The target is an archaeal DUF5678 domain-containing protein, or possibly one domain of it. Its binding site is a charge-rich helix with neighbouring strands and loops.

Target sequence: MRENYEWFIKTDFSKYAGKWIATIGKKVVAEGDDAEAVYKEAKNKYPGKKPSLAKIPTGDTLVL

Starting binder, an antibody Fv: VH: EVQLVQSGAEVKKPGASVKVSCKASGYTVDGETSHWVRQAPGQGLEWIGYIWEYFDITTYRRKFQGRVTMTADTSTSTVYMELSSLRSEDTAVYYCARYNVLHDNMDYWGQGTLVTVSS VL: DVQVTQSPSSLSASVGDRVTITCRSSQSILNKKRSNGSSWYLHKPGKAPQLLIYEVKNLQSGVPDRFSGSGSGTDFTLTISSLQPEDFATYYCQQVYSSRSTFGQGTKVEIK

Residues are numbered sequentially along each chain. All structures and outcomes here are computed, and no effect on binding has been checked by experiment.

## Variant 1

What happens with heavy-chain D104E and light-chain R34H/S99K?

The variant scores far below the starting design, which stays the running best. Originally, heavy-chain Asp104 and light-chain Arg34 form salt bridges with target Lys40 and Asp33, respectively, and light-chain Ser99 hydrogen-bonds to target Asp34. The variant cannot be placed reliably on the target, so the cause is unclear.

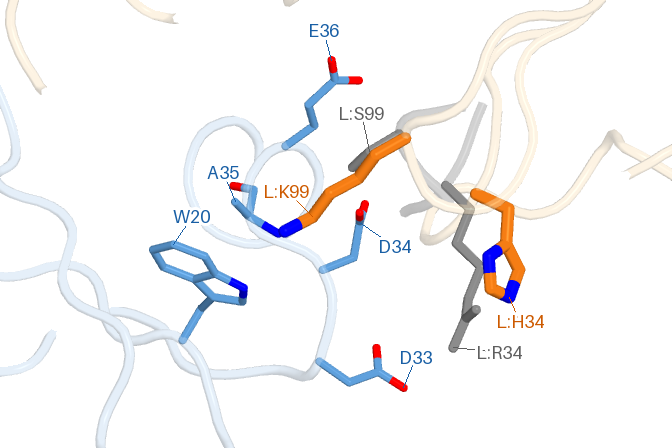
Light-chain R34H/S99K is overlaid on the earlier pose, with old side chains gray, new ones orange, and target residues, including Asp33, Asp34 and Glu36, blue. Only one of the repeated predictions is pictured each time, with dashes for its possible hydrogen bonds; some don't hold up in repeat predictions, and the text doesn't count them.

## Variant 2

How does heavy-chain G31D/Y54E fare with light-chain K33F?

It comes out ahead in the prediction and becomes the running best. In CDR-H1, Gly31 offers only a backbone hydrogen bond to target Tyr39. Asp31 hydrogen-bonds to and rests against that ring, and takes over from heavy-chain Asp30 in pairing with target Lys43.

Heavy-chain Glu54 forms a salt bridge with target Lys50, which tyrosine only grazed, and light-chain Phe33 replaces a loosely engaged lysine to lie against target Lys40, Glu41 and Asn44. Both charge pairing and packing may contribute.

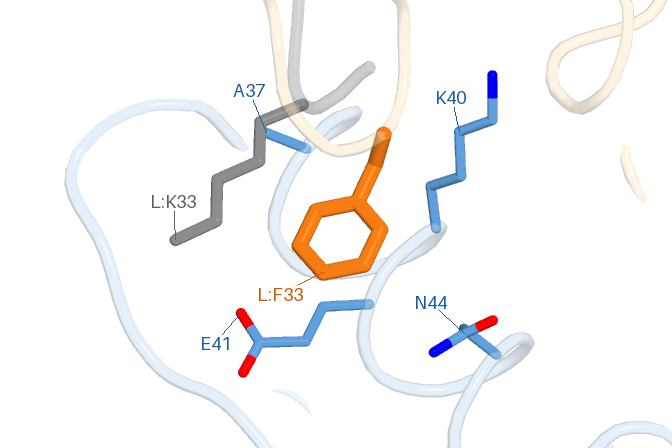
Light-chain K33F appears beside target Lys40, Glu41 and Asn44, with the old binder overlaid on the new pose.

## Variant 3

What follows from heavy-chain W52F with light-chain R34Q/S99R?

This set underperforms the running best by a wide margin in silico. Trp52 in CDR-H2 covers target Ala35, Glu36, Tyr39 and Leu53. A smaller ring might fit there poorly, or arginine might crowd the light-chain Ser99 site, but no dependable pose is available to tell.

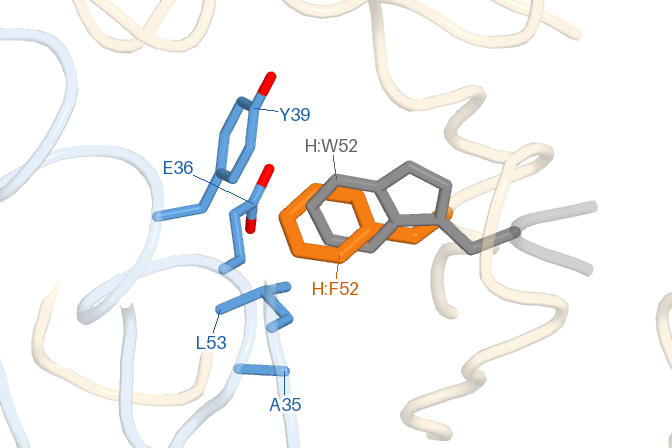
Heavy-chain W52F is shown with target Ala35, Glu36, Tyr39 and Leu53.

## Variant 4

Where does heavy-chain L102E land with light-chain R34Y/S99H?

It lands far behind in the prediction. Leu102 in CDR-H3 leans on target Lys43, and light-chain Ser99 hydrogen-bonds to target Asp34. Glutamate looks like a natural partner for lysine, but the variant's placement is too uncertain to explain the result.

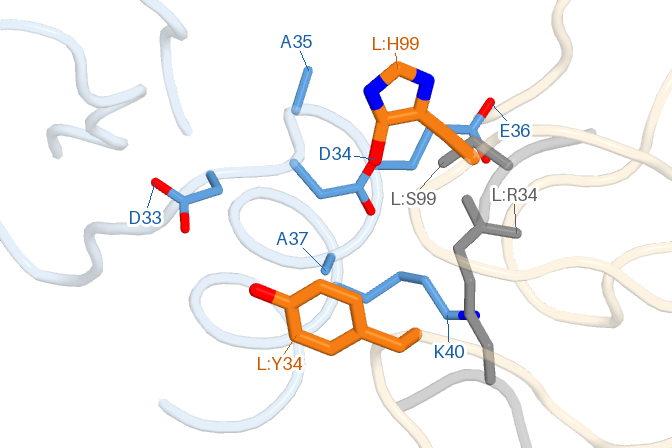
Light-chain R34Y/S99H appears near target Asp34, Glu36, Ala37 and Lys40.

## Variant 5

What does heavy-chain D31W do alone?

The modelled interface deteriorates sharply. Asp31 engages target Tyr39 and Lys43, whereas tryptophan finds no lasting contact. The bulky, neutral ring probably cannot replace a compact acid that both accepts a hydrogen bond and pairs with lysine.

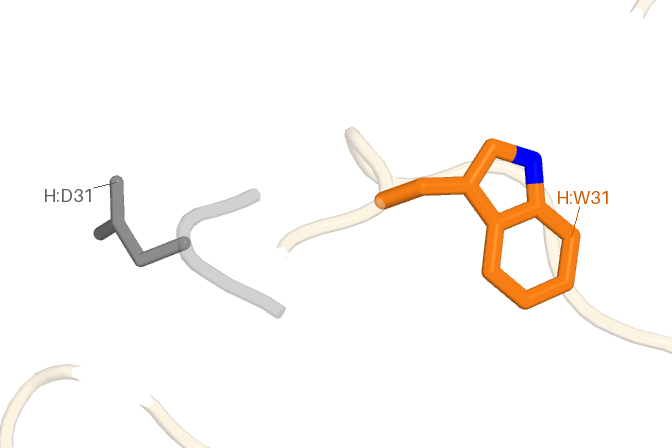
Heavy-chain D31W is shown with the old binder overlaid on the new pose and no target residue near enough to draw.

## Variant 6

How do heavy-chain T33F and light-chain S101R affect the design?

The pair outperforms variant 2 in silico and is carried forward. Heavy-chain Phe33 presses against target Glu36, which threonine hardly reached. In CDR-L3, Arg101 replaces an unengaged serine and forms a salt bridge with the same glutamate. Heavy-chain Tyr99 also gains a hydrogen bond to it. Surrounding this acid plausibly explains the gain, though neither mutation is tested alone.

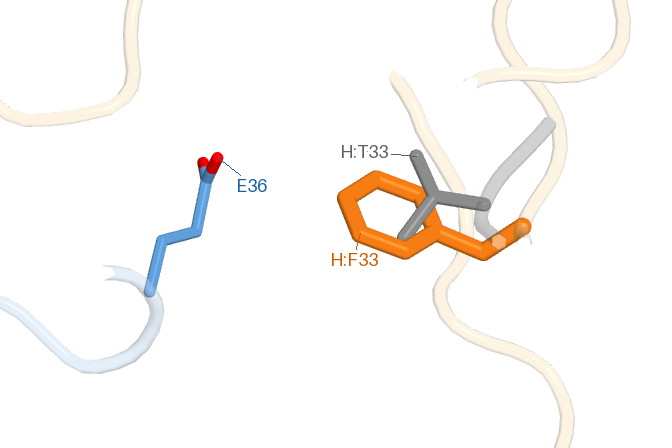
Heavy-chain T33F is drawn beside target Glu36.

## Variant 7

What is the effect of light-chain S99Y?

It scores about level with the running best and is not kept. Serine's hydrogen bond to target Asp34 disappears, and tyrosine merely brushes target Asp34 and Glu36. That bond therefore seems dispensable here.

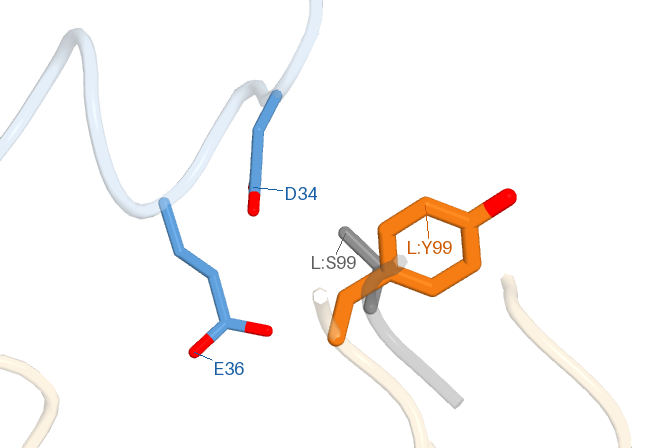
Light-chain S99Y is shown with target Asp34 and Glu36.

## Variant 8

What comes of heavy-chain F55Y/L102I with light-chain F33L?

The prediction hardly moves, and variant 6 stays. Heavy-chain Tyr55 keeps phenylalanine's packing and adds a hydrogen bond to the backbone of target Pro51. Heavy-chain Ile102 reaches target Tyr39 and Lys40 as well as Lys43. However, light-chain Leu33 loses the ring's contacts, and salt bridges to target Lys40 and Lys50 vanish, so gains and losses may cancel.

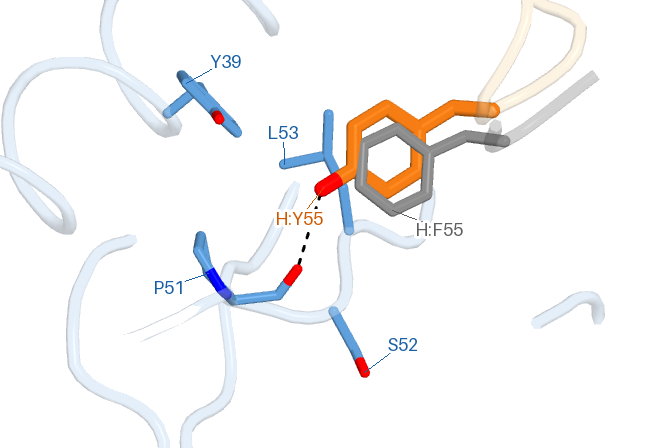
Heavy-chain F55Y appears among target Tyr39, Pro51, Ser52 and Leu53.

## Variant 9

How does heavy-chain L102M with light-chain R34G compare?

It roughly ties with the running best and is set aside. Heavy-chain Met102 retains leucine's contact with target Lys43 and adds Lys40. Glycine gives up arginine's salt bridges to target Asp34 and Glu36, while light-chain Lys32 gains one with target Glu41, perhaps compensating.

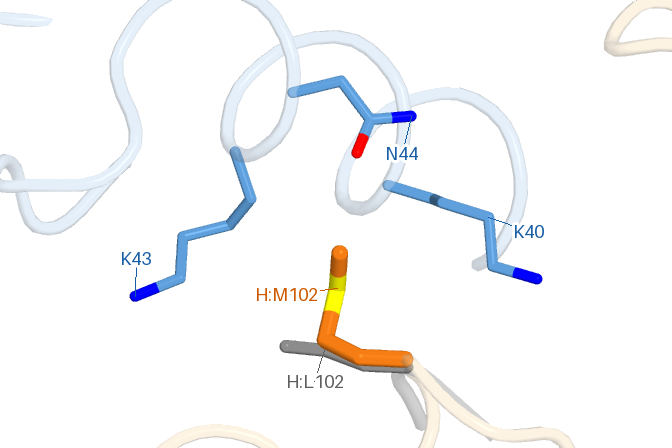
Heavy-chain L102M is drawn with target Lys40, Lys43 and Asn44.

## Variant 10

What results from heavy-chain Y99R/L102V with light-chain S99A?

The combination scores far below the running best. Heavy-chain Arg99 loses tyrosine's hydrogen bond to target Glu36 and, despite its charge, forms no salt bridge. The shorter heavy-chain Val102 loses target Lys43, and light-chain Ala99 lacks the hydroxyl that bonded to target Asp34. Since variant 7 tolerates losing that bond, the heavy-chain mutations are the likelier cause.

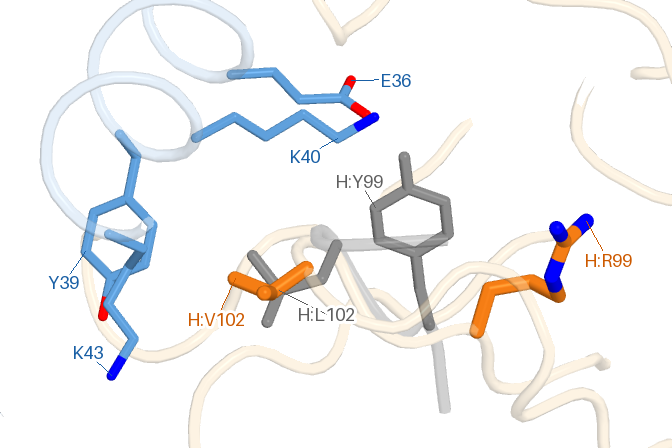
Heavy-chain Y99R/L102V is shown with target Glu36, Tyr39, Lys40 and Lys43.

## Variant 11

What about heavy-chain F33R/W52K with light-chain R34N?

This variant comes out far behind in the prediction. It replaces both heavy-chain rings lying against target Glu36 with positive charges and removes light-chain Arg34's salt bridges. Burying lysine near target Ala35 and Leu53 could be costly, but without a trustworthy pose this remains conjecture.

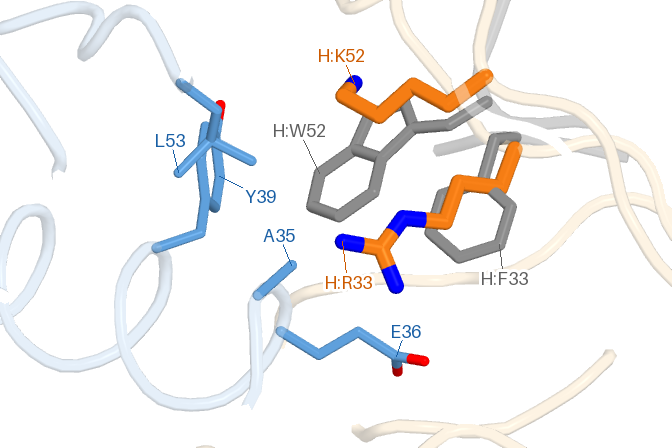
Heavy-chain F33R/W52K is overlaid on the earlier pose beside target Ala35, Glu36, Tyr39 and Leu53.

## Variant 12

How does the design respond to heavy-chain D31I/V101K?

The modelled interface deteriorates. Ile31 loses aspartate's contacts with target Tyr39, Lys43 and Lys50. Where Val101 nestles against target Glu36 and Tyr39, lysine only skims the tyrosine. Either mutation could be responsible, as both loosen contact with that ring.

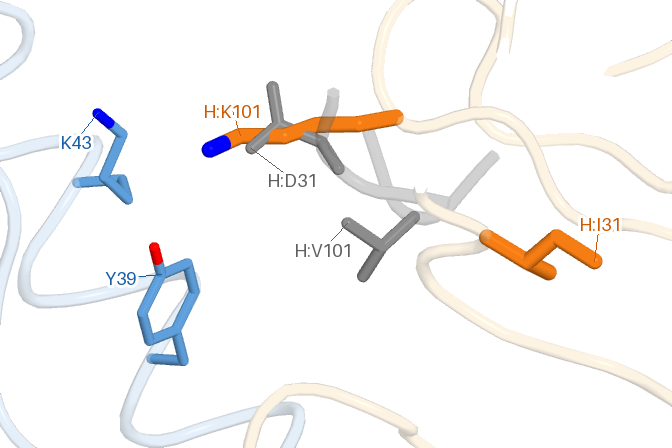
Heavy-chain D31I/V101K appears near target Tyr39 and Lys43, with the old binder overlaid on the new pose.

## Variant 13

What happens when heavy-chain D31G restores the starting residue?

The reversion underperforms in silico. Glycine scarcely reaches target Tyr39 and cannot pair with target Lys43 or Lys50. Heavy-chain Asp30 recovers its bridge to Lys43, apparently without making up the loss. This isolates Asp31 as a useful mutation.

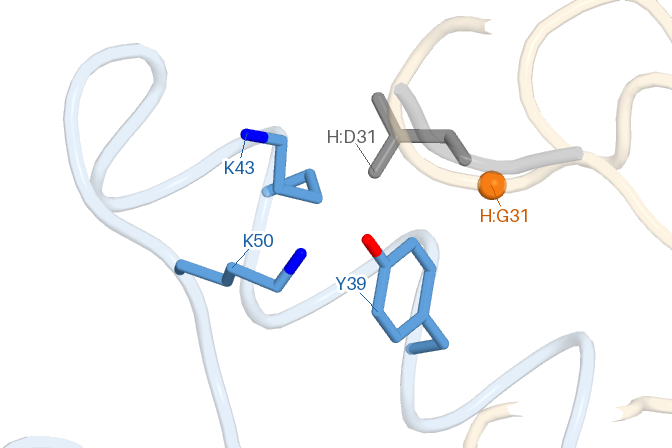
Heavy-chain D31G is drawn with target Tyr39, Lys43 and Lys50.

## Variant 14

Where does heavy-chain E54S leave the design?

The prediction is essentially unchanged, and Glu54 stays. Serine drops the salt bridge to target Lys50, and heavy-chain Asp31 also loses its bridges to target Lys43 and Lys50. These charge pairs seem to add little, suggesting that Asp31 matters mainly through target Tyr39.

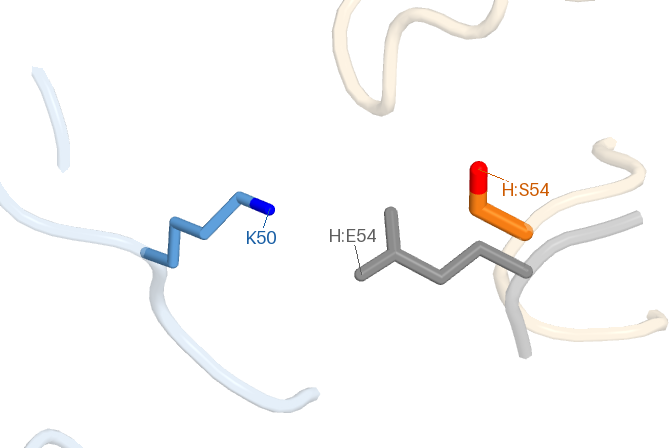
Heavy-chain E54S is shown beside target Lys50.

## Variant 15

What does heavy-chain W52M change?

The modelled interface improves, and the mutation is kept. Met52 preserves tryptophan's contacts with target Ala35, Glu36, Tyr39 and Leu53. Heavy-chain Phe33 now reaches target Tyr39, and heavy-chain His35 replaces heavy-chain Tyr99 in hydrogen-bonding to target Glu36. Flexible and uncharged, methionine may fill this patch while letting its neighbours settle closer.

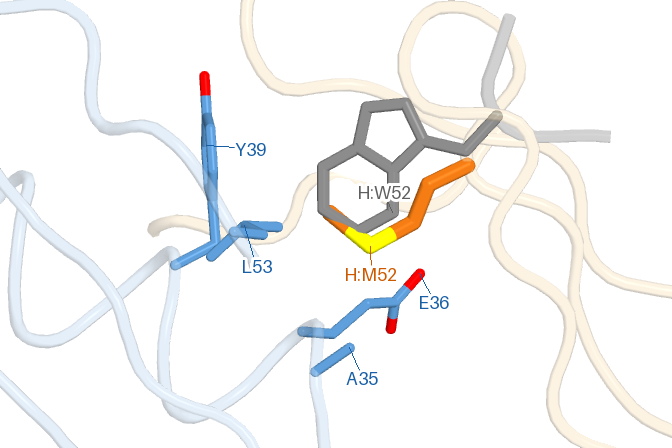
Heavy-chain W52M appears among target Ala35, Glu36, Tyr39 and Leu53.

## The resulting design

Variant 15 is the overall best, carrying heavy-chain G31D/T33F/W52M/Y54E and light-chain K33F/S101R. It scores far above the start, with moderate confidence in its predicted interface.

Final sequence: VH: EVQLVQSGAEVKKPGASVKVSCKASGYTVDDEFSHWVRQAPGQGLEWIGYIMEEFDITTYRRKFQGRVTMTADTSTSTVYMELSSLRSEDTAVYYCARYNVLHDNMDYWGQGTLVTVSS VL: DVQVTQSPSSLSASVGDRVTITCRSSQSILNKFRSNGSSWYLHKPGKAPQLLIYEVKNLQSGVPDRFSGSGSGTDFTLTISSLQPEDFATYYCQQVYSSRRTFGQGTKVEIK

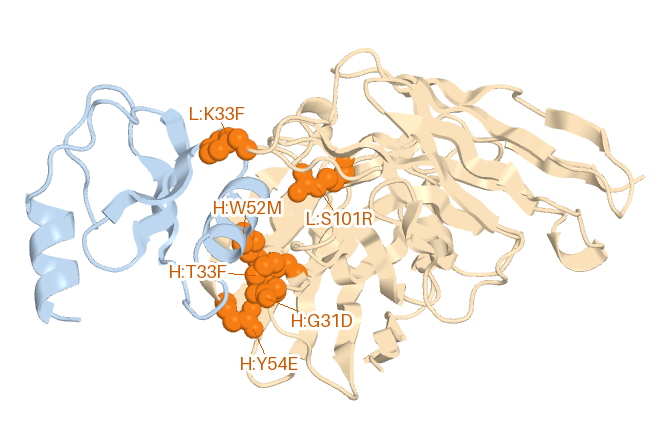
The whole complex shows the target in pale blue, the binder in pale orange and the mutated side chains as orange spheres.

The predictions favor a binder that surrounds target Glu36 and Tyr39. Around Glu36 and the nearby target Asp34, they favor a positive charge at light-chain Arg101, supported by hydrogen bonds from heavy-chain His35 and Tyr50. Around target Tyr39 and Leu53, they favor a small acid at heavy-chain 31, flexible hydrophobic methionine at heavy-chain 52, and nonpolar packing from heavy-chain Phe33, Phe55 and Val101. Salt bridges from heavy-chain 54 and light-chain 34 appear optional.

The predictions argue against glycine or bulky hydrophobic residues at heavy-chain 31. Positive charges at heavy-chain 33, 52, 99 and 101 also look best avoided despite the nearby target acids, though that evidence comes only from combined mutations.